# Mutating a nanobody against UPF0235 protein Cphamn1_2066

The target is UPF0235 protein Cphamn1_2066 from Chlorobium phaeobacteroides.

Target sequence: MLQVQEKAGSVFFSIKAQPRSSKSMITGEYDGSIKVNLKAPPVDGEANLECCRLLARTLGVARSSVEIVSGTRGKMKRVKVFGLSAVEFTEKITPYLYSSP

Starting nanobody, numbered sequentially along the chain: QVQLVESGGGLVQAGGSLRLSCAASGSLSSFNAVGWYRQAPGKQRELVAAILRNVVTYYADSVKGRFTISRGNAKNTVYLQMNSLSVEDTAVYYCAASLDLRALMTGDRAGIDYWGQGTQVTVSS

All structures and mutational effects here are computed predictions, not measurements.

## Variant 1

The binder takes tyrosine in place of Val56, phenylalanine in place of Thr57 and aspartate in place of Met105. In CDR2, Val56 sits against target Leu2, Val4 and Thr90, while Thr57 touches target Met1 and pairs its backbone with Leu2 and Val4. In CDR3, Met105 meets target Val87.

Next to the starting design, this variant is predicted to bind far worse. It has no reliable placement on the target. The rings may crowd the backbone pairing, and aspartate may suit a valine neighbour poorly, but these effects cannot be separated.

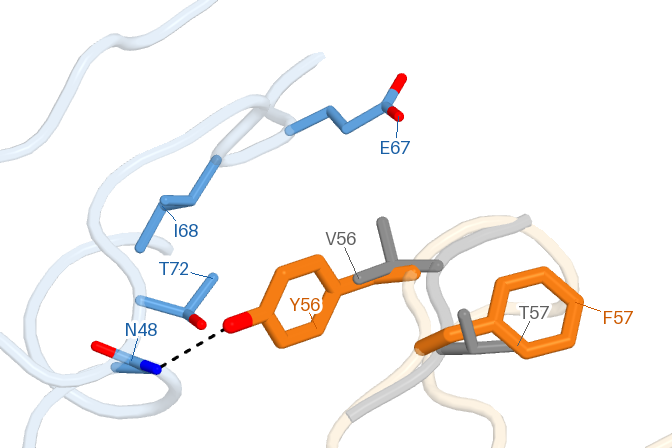
Val56 to tyrosine and Thr57 to phenylalanine, with the earlier binder overlaid on the new pose: old side chains gray, new ones orange, and target Asn48, Glu67, Ile68 and Thr72 blue. Each close-up shows one of several predicted models, with close polar atoms joined by dashes; the text counts only contacts that most of the models share.

## Variant 2

CDR2 gets histidine in place of Asn54, which only grazes target Met1 and Tyr98.

According to the structural model, the mutation increases binding, and this becomes the working design. His54 merely brushes target Met1, so the contacts do not explain the gain.

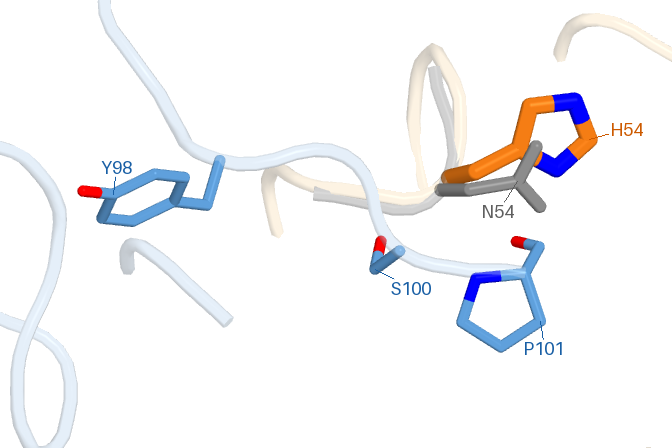
Asn54 to histidine, with target Tyr98, Ser100 and Pro101.

## Variant 3

The binder takes lysine in place of Arg53, which now rests on target Thr90, and leucine in place of Met105, which touches target Val87.

Here's what the pair does: it slightly raises predicted affinity, and both mutations are carried forward. Lys53 reaches target Thr90 and Thr94, and its backbone hydrogen-bonds to target Tyr98. Leu105 covers target Ala86 as well as Val87. Binder Tyr58 picks up target Val4, while binder Leu101 leaves target Thr90. Broader coverage of the helix may help, though neither mutation can claim the credit alone.

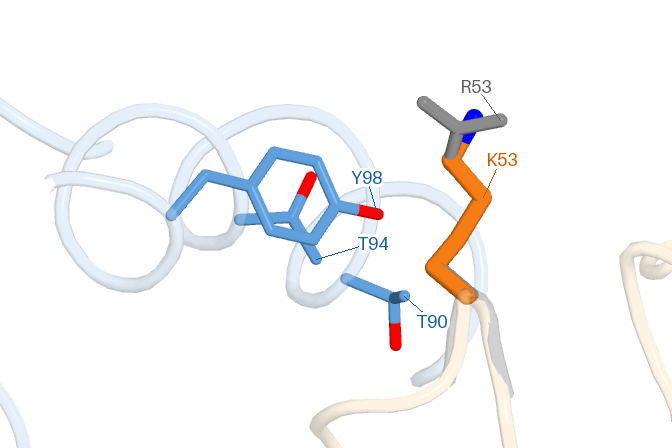
Arg53 to lysine, with target Thr90, Thr94 and Tyr98.

## Variant 4

This binder has isoleucine in place of Val56, methionine in place of Leu104 and glutamate in place of Arg109. Val56 contacts target Leu2, Val4 and Thr90; the two CDR3 residues make no lasting contact.

The modelled association is about as strong as in the working design, which is retained. Ile56 additionally reaches target Leu97, but binder Val55 loses target Thr94 and binder Tyr59 loses target Gln3. Binder Leu101 trades target Val87 for Thr90. The extra carbon seems to redistribute the packing without improving it.

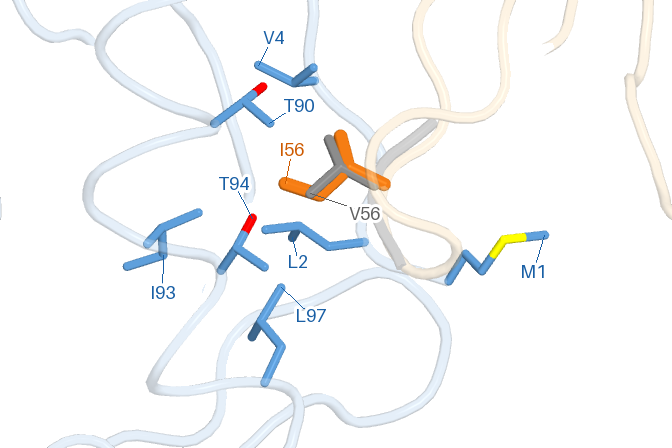
Val56 to isoleucine, with target Leu2, Val4, Thr90 and Leu97.

## Variant 5

Next come just isoleucine in place of binder Val56, beside target Leu2, Val4 and Thr90, and glutamate in place of binder Arg109, which has no steady partner.

Predicted binding probably suffers, and the pair is left out. Ile56 again adds target Leu97, while the Val55 and Tyr59 contacts with target Thr94 and Gln3 again disappear. So similar an exchange does not explain the possible decline.

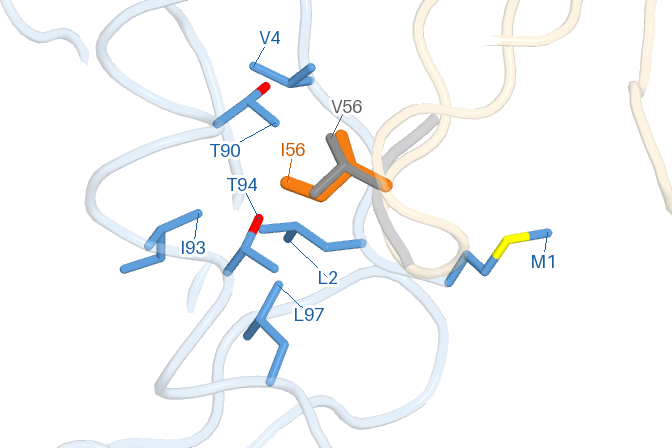
Val56 to isoleucine, among target Leu2, Val4, Thr94 and Leu97.

## Variant 6

The only mutation is leucine in place of binder Thr57. The threonine lies against target Met1, pairs backbone to backbone with target Leu2 and Val4, and also hydrogen-bonds through its side chain to the Leu2 backbone.

This variant loses much of its predicted affinity and settles into no dependable orientation. Leucine lacks both the hydroxyl and the beta branching that favours an extended strand, so it may undermine the pairing. Phenylalanine in variant 1 lacks them too.

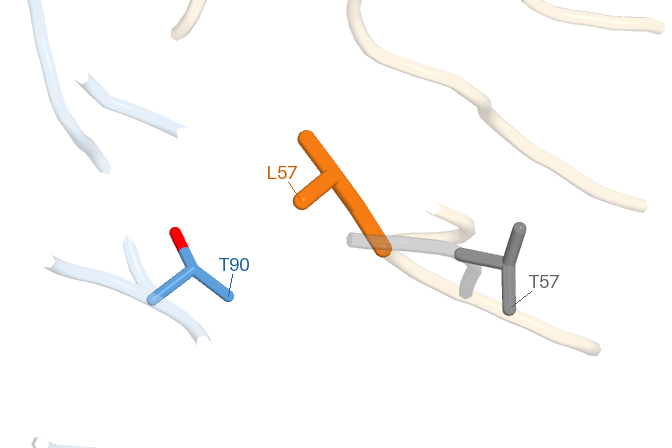
Thr57 to leucine, with the earlier binder overlaid on the new pose near target Thr90.

## Variant 7

The binder gets phenylalanine in place of Lys53 and leucine in place of Arg102. Lys53 engages target Thr90, Thr94 and Tyr98, and Arg102 leans on target Val87.

Next to the working design, this variant is expected to bind far worse, and its placement is uncertain. Both mutations remove positive charge near target Glu91, the salt-bridge partner of Arg102 in the starting design. That may matter, as may the rigid ring.

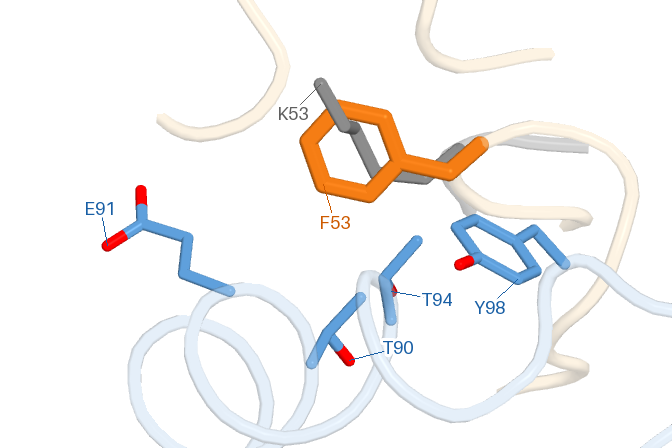
Lys53 to phenylalanine, with target Thr90, Glu91, Thr94 and Tyr98.

## Variant 8

CDR2 takes valine in place of His54, which skims target Met1, and leucine in place of Thr57, the backbone partner of target Leu2 and Val4.

According to the model, the pair greatly decreases binding, leaving no trustworthy contacts to read. Leu57 does this by itself in variant 6, so we learn little about Val54.

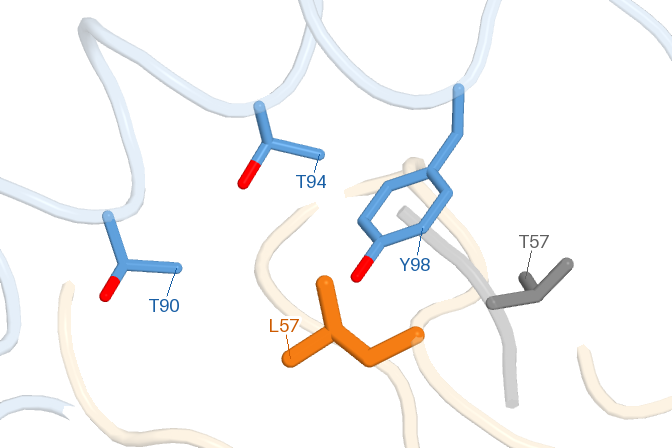
Thr57 to leucine, with the earlier binder overlaid on the new pose near target Thr90, Thr94 and Tyr98.

## Variant 9

The binder carries isoleucine in place of Val56, methionine in place of Leu104 and asparagine in place of Asp113. Only Val56 steadily touches the target, at Leu2, Val4 and Thr90.

The combination keeps predicted affinity roughly unchanged and is not adopted. Ile56 gains target Leu97, and binder Leu101 moves from target Val87 to Thr90. Binder Lys53 and Val55 let go of target Thr90 and Thr94, respectively, so gains and losses plausibly cancel.

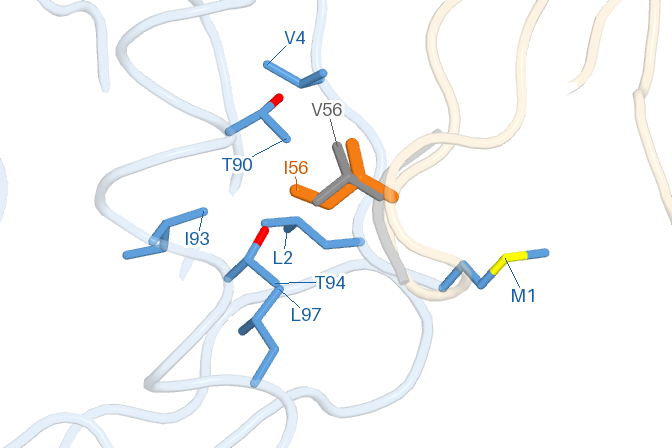
Val56 to isoleucine, with target Leu2, Val4, Thr90 and Leu97.

## Variant 10

Two starting residues return to the binder: asparagine in place of His54, which grazes target Met1, and methionine in place of Leu105, which covers target Ala86 and Val87.

The computed association is weaker than in the working design. Asn54 still brushes target Met1, but Met105 holds only Val87. Binder Lys53 loses target Thr94 and Tyr98, and binder Val55 loses target Leu97, although binder Leu52 gains target Thr90. Thinner contact along the helix is a likely cause, consistent with variants 2 and 3.

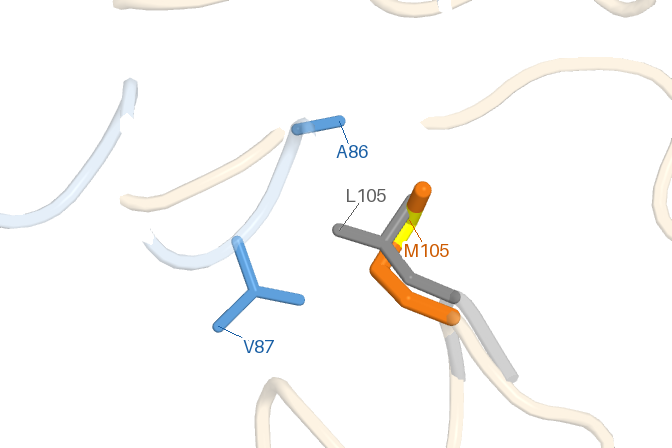
Leu105 to methionine, with target Ala86 and Val87.

## Variant 11

CDR2 gets glutamine in place of both Lys53, which lies along target Thr90 and Thr94, and Val56, which bridges target Leu2, Val4 and Thr90.

Predicted binding suffers badly, and no convincing docking emerges. A polar amide at position 56 probably fits this largely nonpolar patch poorly, though losing the lysine may contribute.

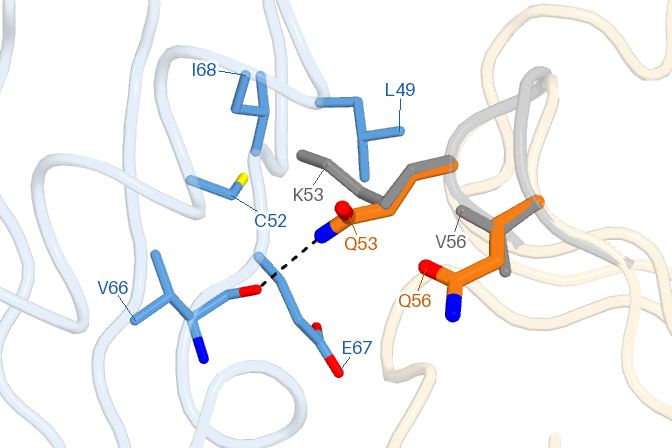
Lys53 and Val56 to glutamine, with the earlier binder overlaid on the new pose near target Leu49, Cys52, Val66, Glu67 and Ile68.

## Variant 12

The binder takes asparagine in place of Ser30 in CDR1, isoleucine in place of Val56 and serine in place of Asp100 in CDR3. Val56 meets target Leu2, Val4 and Thr90; the others have no regular partner.

This variant roughly keeps its predicted affinity, and the working design stands. Ile56 reaches target Leu97 with the same neighbouring shifts as in variant 4, apparently another even trade.

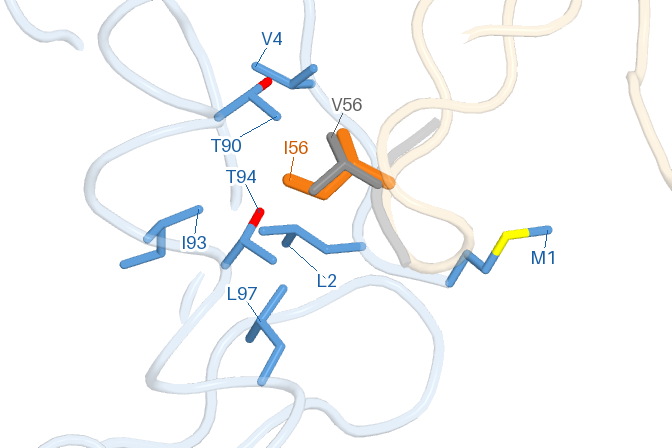
Val56 to isoleucine, beside target Leu2, Val4, Thr90 and Leu97.

## Variant 13

CDR3 gets asparagine in place of Asp113, which makes no persistent target contact.

Next to the working design, this variant is predicted to bind about equally well and is not kept. Asn113 also stays off the target. Contacts shift elsewhere, with binder Leu52 gaining target Thr90 and binder Val55 and Tyr59 losing target Thr94 and Gln3, but the charge at 113 seems dispensable.

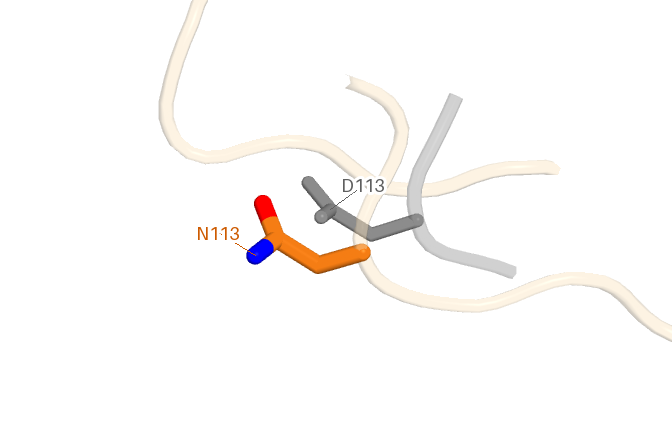
Asp113 to asparagine, with no target residue close enough to draw.

## Variant 14

The binder combines isoleucine in place of Val56, glutamate in place of Arg109 and asparagine in place of Asp113. Again only Val56 has steady partners, target Leu2, Val4 and Thr90.

According to the model, binding is essentially unaffected, so the working design stays. Ile56 adds target Leu97 and binder Tyr59 pairs its backbone with target Val4, while binder Val55 loses target Thr94. An extra hydrogen bond need not bring a net gain.

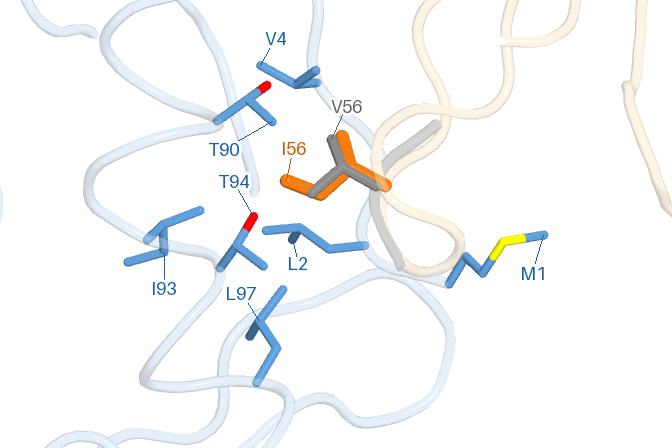
Val56 to isoleucine, with target Leu2, Val4, Thr94 and Leu97.

## Variant 15

CDR2 takes isoleucine in place of Val55, whose backbone pairs with target Leu2 and whose side chain nestles against target Thr94, Leu97 and Tyr98.

Here's what that does: it leaves predicted affinity about level, and valine stays. Ile55 preserves the pairing and the target Leu97 and Tyr98 contacts but loses Thr94, and binder Lys53 loses its hydrogen bond to Tyr98. The site seems to tolerate a larger beta-branched residue without rewarding it.

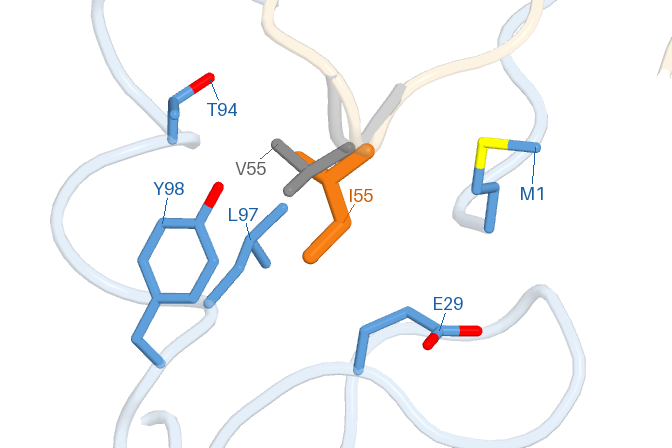
Val55 to isoleucine, with target Met1, Thr94, Leu97 and Tyr98.

## Variant 16

The binder has histidine in place of Lys53, isoleucine in place of Val55 and valine in place of Arg102. Lys53 and Val55 line the target helix from Thr90 to Tyr98, and Arg102 touches target Val87.

The modelled association is far weaker than in the working design, with no well-defined arrangement. Since Ile55 alone is tolerated, suspicion falls on positions 53 and 102, which both lose long, positive side chains, as in variant 7.

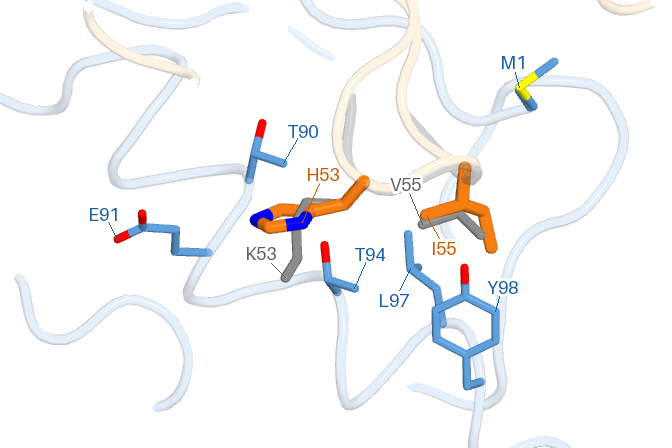
Val55 to isoleucine and Lys53 to histidine, with target Thr90, Glu91, Thr94, Leu97 and Tyr98.

## Variant 17

The single mutation is asparagine in place of binder Lys53, which rests on target Thr90 and Thr94 and hydrogen-bonds through its backbone to target Tyr98.

Predicted binding suffers. Yet Asn53 keeps those contacts and adds a hydrogen bond to target Thr94. Binder Tyr59 also pairs with target Val4, while binder Val55 loses Thr94 and binder Leu101 trades target Val87 for Thr90. Lysine's length or charge may be worth more than the new polar contacts.

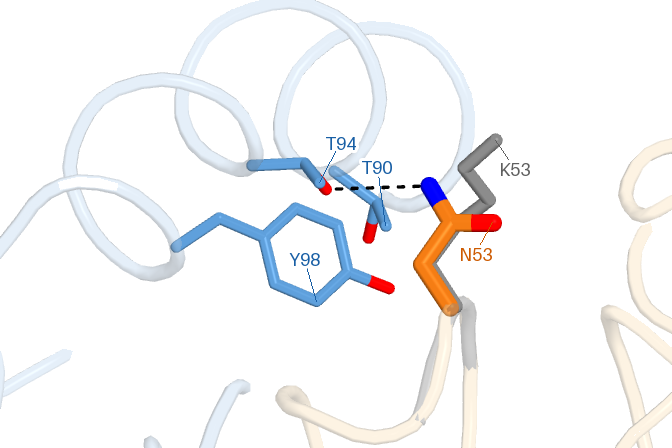
Lys53 to asparagine, with target Thr90, Thr94 and Tyr98.

## Variant 18

The binder takes asparagine in place of Ser30, methionine in place of Leu104 and asparagine in place of Asp113. None of the old residues consistently touches the target.

This variant gains predicted affinity and becomes the working design. The new residues make no steady contact either, and the interface contacts are unchanged, so they offer no explanation. Asn113 alone is about neutral, and no single mutation can be credited.

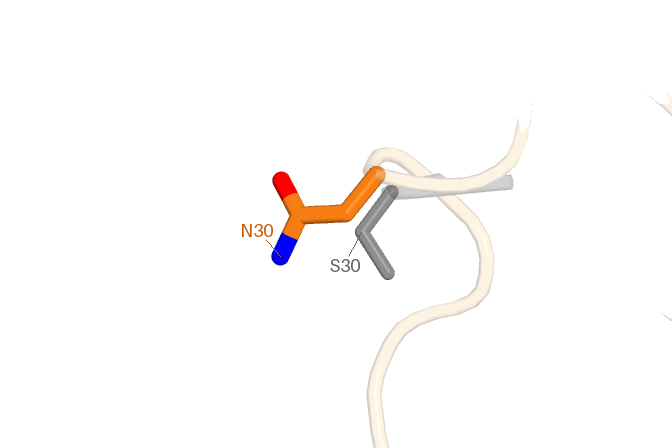
Ser30 to asparagine, with no target residue close enough to draw.

## Variant 19

The binder gets asparagine in place of Lys53, isoleucine in place of Leu101 and methionine in place of Leu105. Lys53 engages target Thr90, Thr94 and Tyr98; both leucines touch target Val87, and Leu105 also reaches Ala86.

Next to the working design, this variant is predicted to bind worse. Asn53 again hydrogen-bonds to target Thr94 and Ile101 adds target Thr90, but Met105 loses target Ala86. Binder Tyr58 leaves target Val4, and binder Asp61 loses its hydrogen bond to target Gln5. Asn53 could account for the decline, so the effect of Ile101 remains unknown.

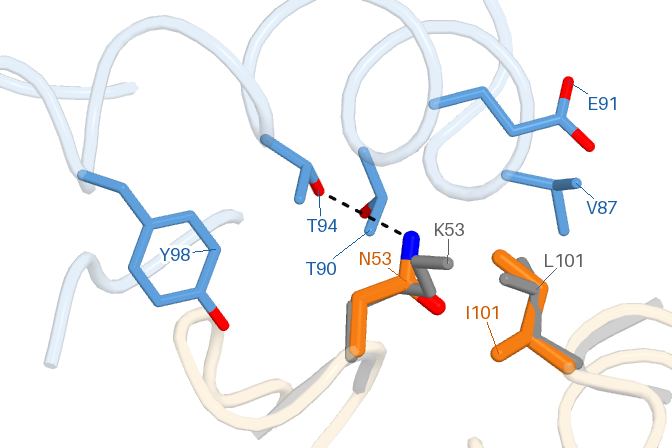
Lys53 to asparagine and Leu101 to isoleucine, with target Val87, Thr90, Glu91, Thr94 and Tyr98.

## What the predictions favour

The best design is variant 18, which differs from the start by Asn30, Lys53, His54, Met104, Leu105 and Asn113. It is predicted to bind far better than the start, with moderate confidence in the modelled interface.

Final sequence: QVQLVESGGGLVQAGGSLRLSCAASGSLSNFNAVGWYRQAPGKQRELVAAILKHVVTYYADSVKGRFTISRGNAKNTVYLQMNSLSVEDTAVYYCAASLDLRAMLTGDRAGINYWGQGTQVTVSS

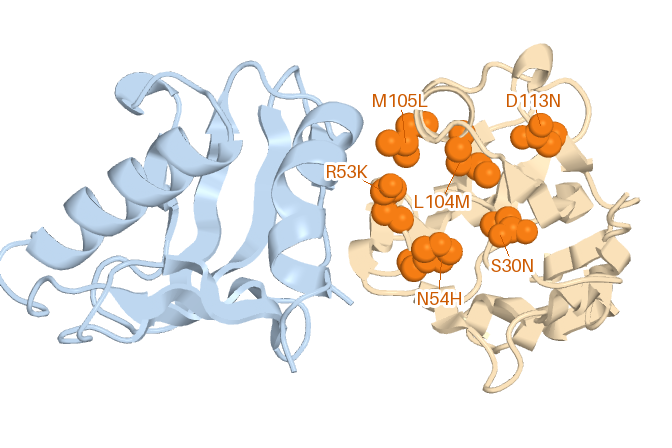
The final complex, with the target pale blue, the binder pale orange and side chains that differ from the start as orange spheres.

The predictions favour a CDR2 that pairs as a strand with target Leu2 and Val4, through binder positions 55 and 57. Threonine suits 57, and compact, nonpolar, beta-branched residues suit 55 and 56, where isoleucine offers no advantage over valine.

Along the target helix, they favour binder Lys53 against Thr90 and Thr94, binder leucines at 101 and 105 over the Ala86 and Val87 patch, and binder Arg102 in a salt bridge with Glu91. Binder His54 and the combination of Asn30, Met104 and Asn113 are also preferred, for reasons the contacts do not show.

They argue against leucine at binder position 57 and asparagine at 53. On the less direct evidence of combined mutations, they also discourage bulky or polar residues at 56, phenylalanine at 57, aspartate at 105, and removing the positive charges at 53 and 102 together.